Biochemist: The target is gentisate 1,2-dioxygenase from Pseudomonadota, possibly just one domain of it: MQLLPKGFASRVARTTDSTIYHVVEGSGQVTIGNETFHFTAKDIFVVPTWHGVSFQTTEDTVLFSFSDKPVQEALGLFREARY

The starting binder is a nanobody, numbered sequentially along its chain: QVQLQESGGGLVMTGGSLRLSCAVSGRTSSNIAMAWFRQAPGKEREFVSGMNWDTGGTYSADSVKDRFTISRDKTKNTVYLQMNSLKPEDTAVYYCAAAVYDEYVYFGYDGDYDYWGQGTQVTVSS

Backbone model:
Amino acid sequence: MQLLPKGFASRVARTTDSTIYHVVEGSGQVTIGNETFHFTAKDIFVVPTWHGVSFQTTEDTVLFSFSDKPVQEALGLFREARY
Amino acid sequence: QVQLQESGGGLVMTGGSLRLSCAVSGRTSSNIAMAWFRQAPGKEREFVSGMNWDTGGTYSADSVKDRFTISRDKTKNTVYLQMNSLKPEDTAVYYCAAAVYDEYVYFGYDGDYDYWGQGTQVTVSS
Repeated sequence: MQLLPKGFASRVARTTDSTIYHVVEGSGQVTIGNETFHFTAKDIFVVPTWHGVSFQTTEDTVLFSFSDKPVQEALGLFREARY
Repeated sequence: QVQLQESGGGLVMTGGSLRLSCAVSGRTSSNIAMAWFRQAPGKEREFVSGMNWDTGGTYSADSVKDRFTISRDKTKNTVYLQMNSLKPEDTAVYYCAAAVYDEYVYFGYDGDYDYWGQGTQVTVSS
């Protein structure tokens, strides 16, 4: 679970896992690959493997996320890049 | 290495509009936030509006979000602030600022900004 304060912008990063995000509360924008999507409370979105992701908030935002990262780490497959 | 030069300030009547420009030179990296701050005489500098240069995402202070719009033109390396429905309380020196950040930036925190322009005066008369 992540808390992102309002007026926050993250660096672009990508990883080999796939991650499902659930917006518990808040609003903002997520950029996945070359596309930017607006999110608000109760939205669910998926960041596919090796797609760049960055977040920007307009309200205090609470995210819950789930990924296959633990499985990939156990198999020695996890990789990441930051931009 | 980043240099910022504001322009477009001046005198305008209440209810009028003005567009500020900030020419950016010397840029070399990604993860740049651009912002406008303002400082009225005798007051602390306050955040007005900011944007992520790469994604185009914006964030504005509540007091101006209905009236001011930040934008950029990547081909001209320029950031703009369109100010509409101006009020006397908008009178201030407006500063363009840039942050080159590693992991995160708070748009409204002036301590995150490493590069500042000289400022341009905006005066709103009644």

Structural biologist: All structures and outcomes here come from computation, not from experiment.

Biochemist: The first step is N31->E + Y101->W, in the binder's CDR1 and CDR3. The start has no reliable pose, so neither old residue has known contacts. Does this variant hold on to the target more tightly?

Structural biologist: Seemingly not; its predicted grip loosens. Its placement is uncertain too, so contacts offer no explanation.

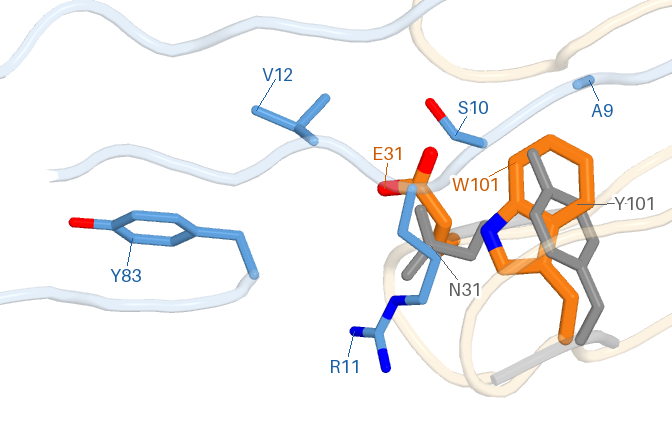
N31->E + Y101->W near target A9 to V12 and Y83, with old side chains gray, new ones orange and target residues blue. Each close-up shows one of several predicted models, with close polar atoms joined by dashes; a bond that most other predictions lack is treated as absent in the text.

Biochemist: Characterise the outcome of Y59->Q, which replaces a CDR2 ring whose partners are unknown.

Structural biologist: Impaired binding is predicted, again without a dependable pose. Losing the aromatic surface may be the cost.

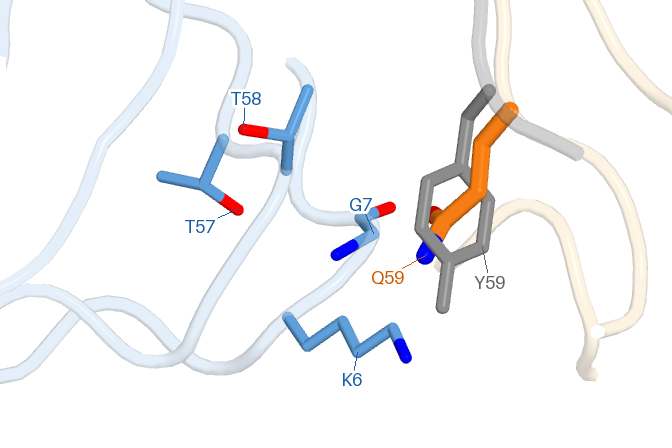
Y59->Q beside target K6, G7, T57 and T58.

Biochemist: What happens to affinity with Y59->H + Y104->I + Y106->E, replacing three loop tyrosines with no assigned contacts?

Structural biologist: Predicted affinity falls. The binder remains unplaced, and the changes cannot be judged separately.

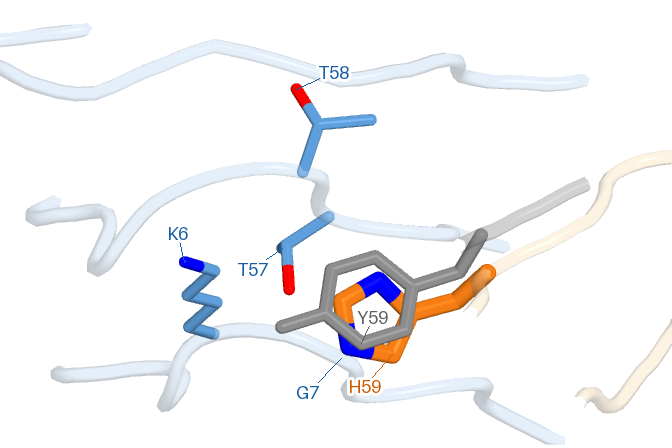
Y59->H beside target K6, G7, T57 and T58.

Biochemist: N52->Y + V105->L enlarges two residues in CDR2 and CDR3, neither with known partners. Is the hold tighter?

Structural biologist: Seemingly not; the modelled grip weakens, and no trustworthy pose emerges to show why.

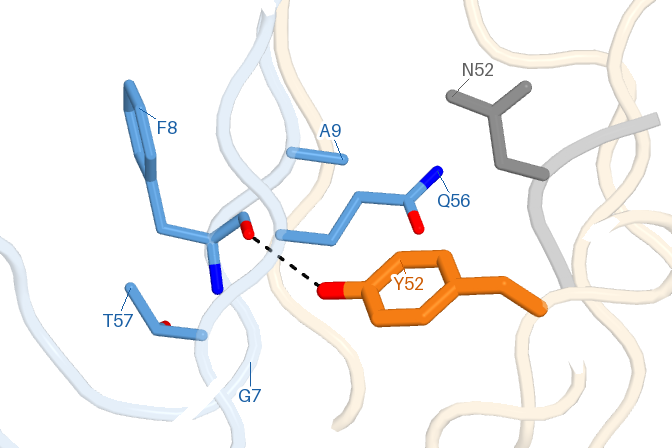
N52->Y near target G7, F8, A9, Q56 and T57.

Biochemist: How would you characterise T58->L + Y101->W + E103->Y, at binder positions in CDR2 and CDR3 with no established contacts?

Structural biologist: Binding is predicted to be impaired. The bulkier, more hydrophobic side chains do not settle the pose.

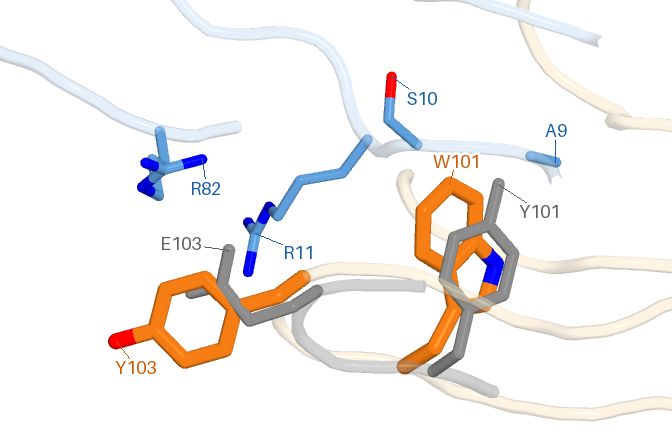
E103->Y + Y101->W near target A9, S10, R11 and R82.

Biochemist: What does affinity do when V105->A + Y106->H trims two CDR3 residues whose partners are undefined?

Structural biologist: Computed affinity drops, and the docking is still too uncertain to suggest a cause.

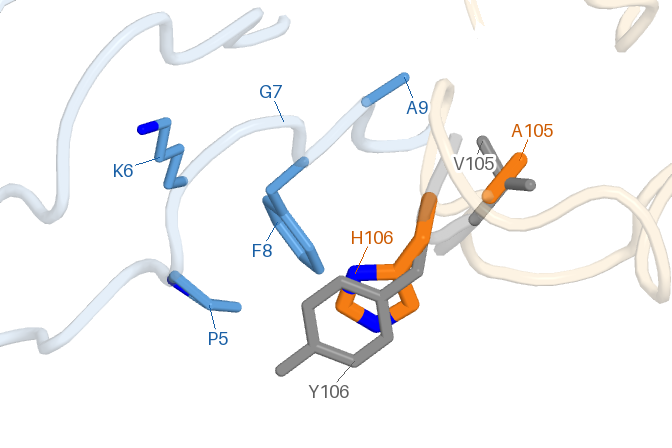
Y106->H + V105->A alongside target P5 to A9.

Biochemist: D102->F + Y106->E + F107->W also alters CDR3 residues without assigned contacts. Does it grip more tightly?

Structural biologist: Apparently not; its predicted hold loosens, with no reliable pose. The start remains the running best.

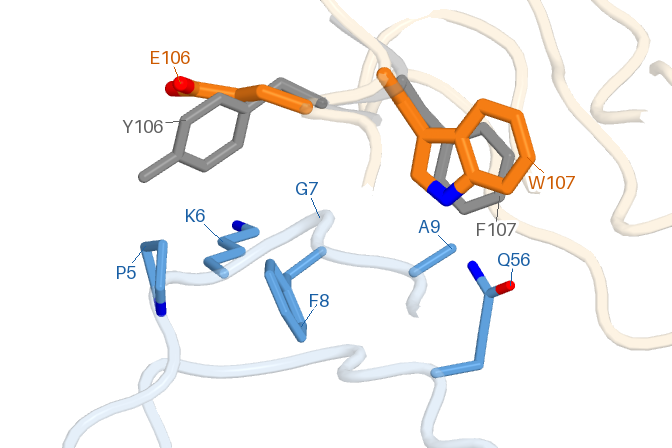
F107->W + Y106->E near target P5 to A9 and Q56.

Biochemist: Characterise Y101->F + F107->L, which alters two CDR3 aromatics with no known partners.

Structural biologist: Predicted binding is greatly improved, and this becomes the running best. A credible pose appears: binder F101 rests against target S10 and R11, while L107 lies against target G7 and A9 and makes a backbone-to-backbone hydrogen bond with G7. Shedding a hydroxyl and shrinking a ring may let CDR3 lie close along that target strand, though neither change can take the credit alone.

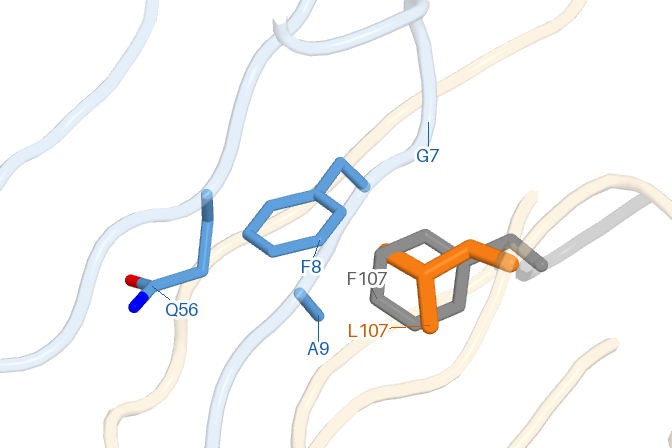
F107->L beside target G7, F8, A9 and Q56.

Biochemist: What happens to affinity with L107->R? The leucine bonds to target G7 through its backbone and nestles against G7 and A9.

Structural biologist: Predicted affinity falls sharply, and the pose is no longer reliable. Target glycine and alanine offer a small nonpolar surface, which probably suits a compact hydrophobic side chain better than a long, charged one.

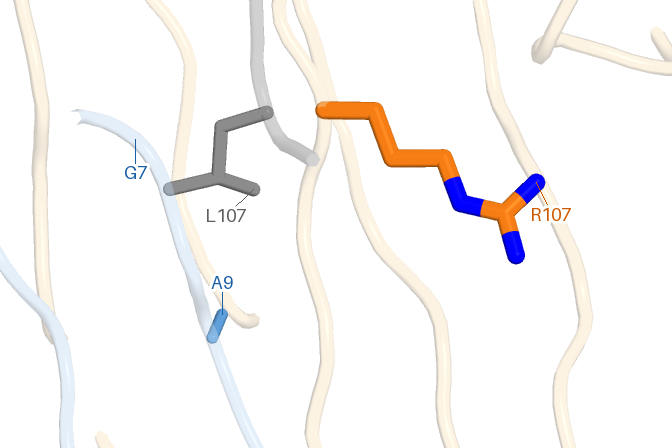
L107->R laid onto the earlier design's pose, with target G7 and A9.

Biochemist: Next is E103->D + V105->F. Binder E103 forms a salt bridge with target R82 and pairs backbones with target R11, while V105 pairs backbones with target A9. Is the hold tighter?

Structural biologist: Seemingly not; the predicted grip loosens. The new residues keep all those bonds, but binder T55 loses its packing against target Q56. The large ring might nudge the binder aside, although the contacts don't establish that.

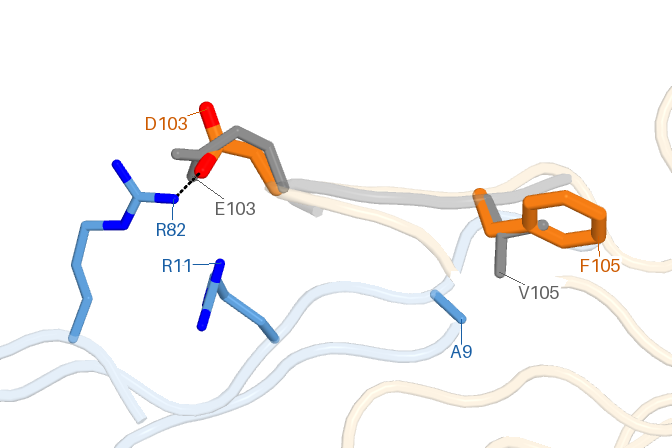
E103->D + V105->F with target A9, R11 and R82.

Biochemist: Characterise N52->Y + V105->I + Y106->L. Binder N52 hydrogen-bonds to the backbone of target S10, V105 pairs with target A9, and Y106 leans on target P5 and F8.

Structural biologist: Improved binding is predicted, and all three carry forward. Binder Y52 spreads across target A9, R11, V12 and Q56 and hydrogen-bonds to the V12 backbone. I105 and L106 keep their predecessors' contacts. Hydrogen bonds disappear between binder N31 and target Y83, binder T58 and target Q29, and binder D102 and target R11. The tyrosine's broad packing may outweigh those losses, but it was also in the unplaced N52->Y + V105->L variant, so any benefit seems to depend on context.

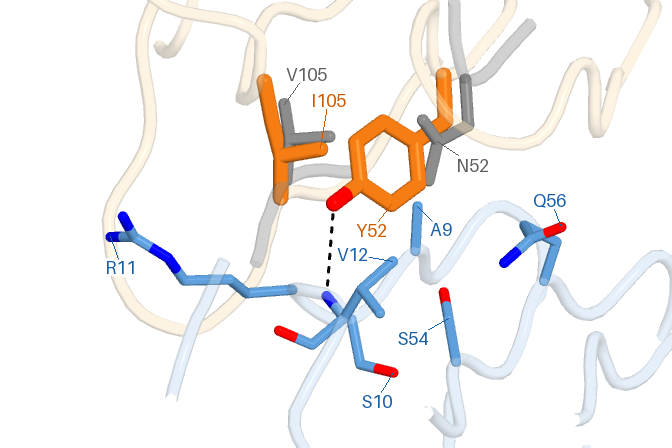
N52->Y + V105->I with target A9 to V12, S54 and Q56.

Biochemist: What does G57->L + Y59->R + D102->Y do to affinity? Binder G57 grazes target Q29 and Q56, Y59 covers target K6, G7 and T58, and D102 forms salt bridges with target R11 and R82.

Structural biologist: Computed affinity plunges, and the pose becomes uncertain. Possible causes include crowding where the glycine was, a positive charge beside the target's lysine, and removing the acid that pairs with both arginines.

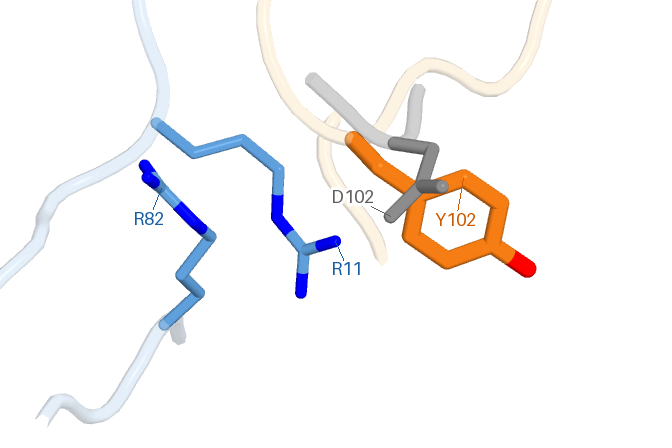
D102->Y with target R11 and R82.

Biochemist: Now G57->D + F101->I + D102->L. Binder G57 and D102 have the contacts just described, and F101 lies against target R11. Does this hold on more tightly?

Structural biologist: Seemingly not; the modelled grip is far looser, with no dependable pose. Leucine cannot form salt bridges, and isoleucine lacks a flat face to lay against arginine. This step and the previous one both replace binder G57 and D102, which suggests that at least one matters without showing which.

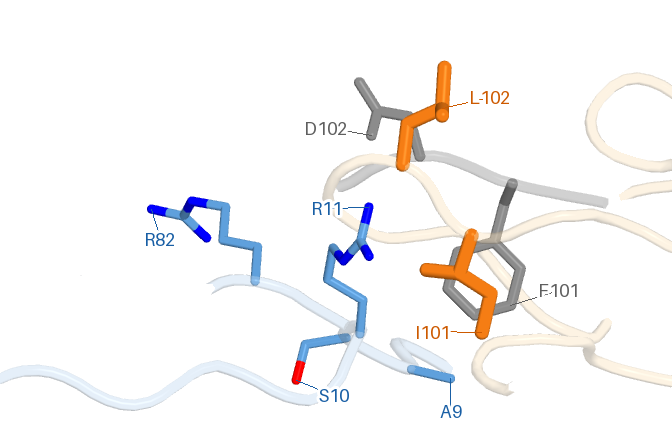
F101->I + D102->L with target A9, S10, R11 and R82.

Biochemist: Characterise S29->P + E103->D + G108->Q. Binder S29, in CDR1, and G108, in CDR3, make no lasting target contact. E103 still pairs with the backbone of target R11 and the charge of R82.

Structural biologist: Predicted binding improves, making this the running best. Binder Q108 adds a hydrogen bond to the backbone of target K6, D103 keeps both of the glutamate's interactions, and P29 makes no steady contact. Binder Y52 slips off target Q56. The new bond plausibly helps, and proline may stiffen CDR1. Since E103->D appears in both a loss and a gain, its own effect is unclear.

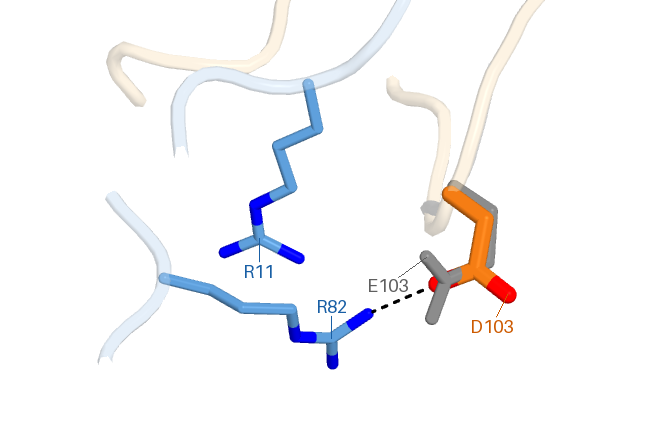
E103->D with target R11 and R82.

Biochemist: What happens to affinity with D110->K, a charge reversal at a CDR3 residue with no stable target contact?

Structural biologist: Predicted affinity holds about steady, so the change is not kept. The lysine finds no partner either, and charge probably matters little this far from the target.

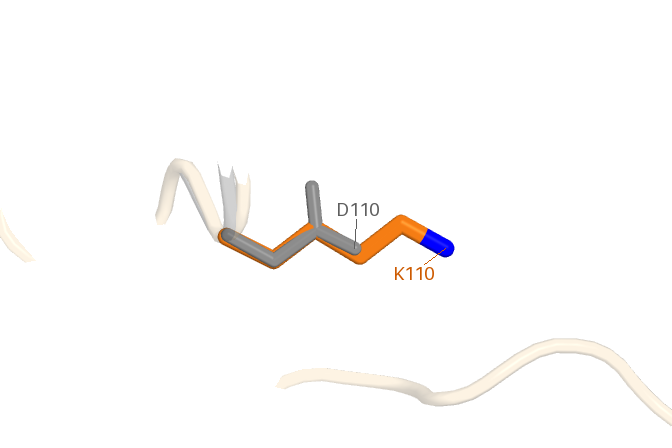
D110->K, with no target residue close enough to be drawn.

Biochemist: Take Y59->S + L107->T. Binder Y59 covers target K6, G7 and T58, while L107 pairs backbones with target G7 and touches A9. Is the hold tighter?

Structural biologist: Seemingly not; the predicted grip loosens greatly, and the binder can no longer be placed reliably. Both replacements are smaller and polar, so they probably give up packing on either side of target G7.

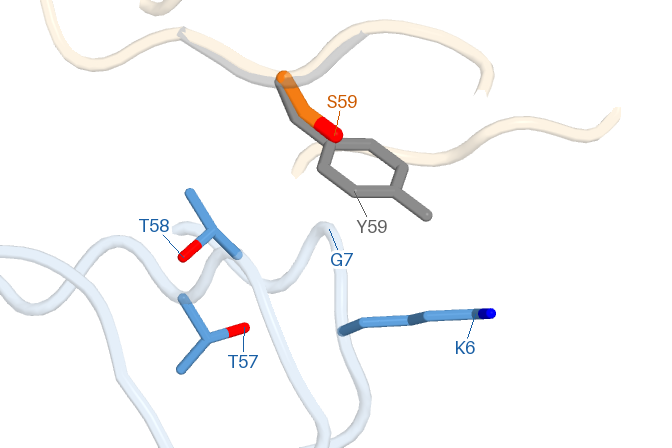
Y59->S laid onto the earlier design's pose, with target K6, G7, T57 and T58.

Biochemist: Characterise S30->R, in CDR1, where the serine only brushes target Y83.

Structural biologist: Improved binding is predicted, and the change is kept. Binder R30 now packs against target Y83. As this is the only change, the gain belongs to it, probably because the long side chain can reach and lie against the aromatic ring.

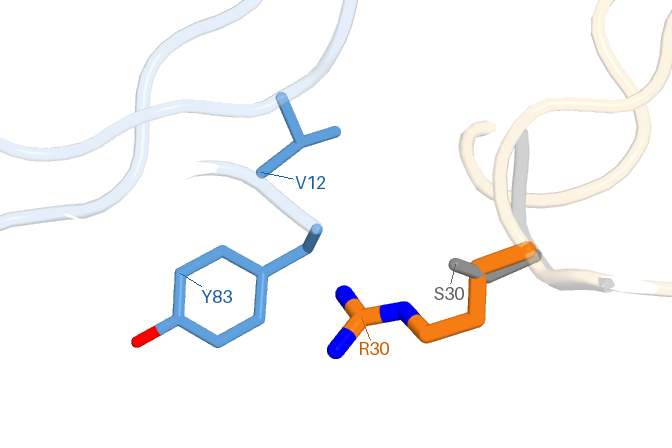
S30->R with target V12 and Y83.

Biochemist: Which design is best overall, and what does this target want from a binder?

Structural biologist: That last variant is best, with a confidently modelled interface and far better predicted binding than the start: QVQLQESGGGLVMTGGSLRLSCAVSGRTPRNIAMAWFRQAPGKEREFVSGMYWDTGGTYSADSVKDRFTISRDKTKNTVYLQMNSLKPEDTAVYYCAAAVFDDYILLQYDGDYDYWGQGTQVTVSS

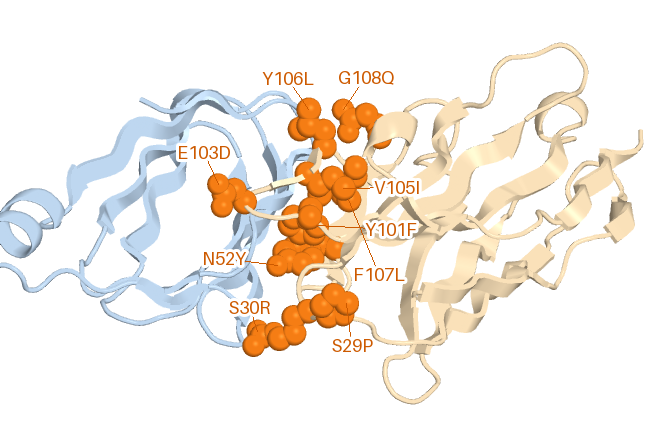
The whole final complex, with the target pale blue, the binder pale orange and side chains that differ from the start as orange spheres.

Structural biologist: The predictions favor a CDR3 running along the target's G7 to R11 stretch, with the backbones of binder D103, I105 and L107 bonded to target R11, A9 and G7. Around that pairing, they favor compact hydrophobic side chains at binder positions 105 to 107, F101 against target R11, Y104 against target F8, and Q108 reaching the target's K6 backbone. Acids at binder positions 102 and 103 complement the target's arginines, R11 and R82.

In CDR2, they favor broad aromatic packing from Y52 and Y59, with T55 against target T31 and Q56. In CDR1, they favor arginine at position 30, against target Y83.

The clearest thing to avoid is arginine at binder position 107. Replacing binder Y59, G57 or D102, or putting a ring at 105, also accompanies weaker predicted binding, though that evidence comes mostly from combined changes.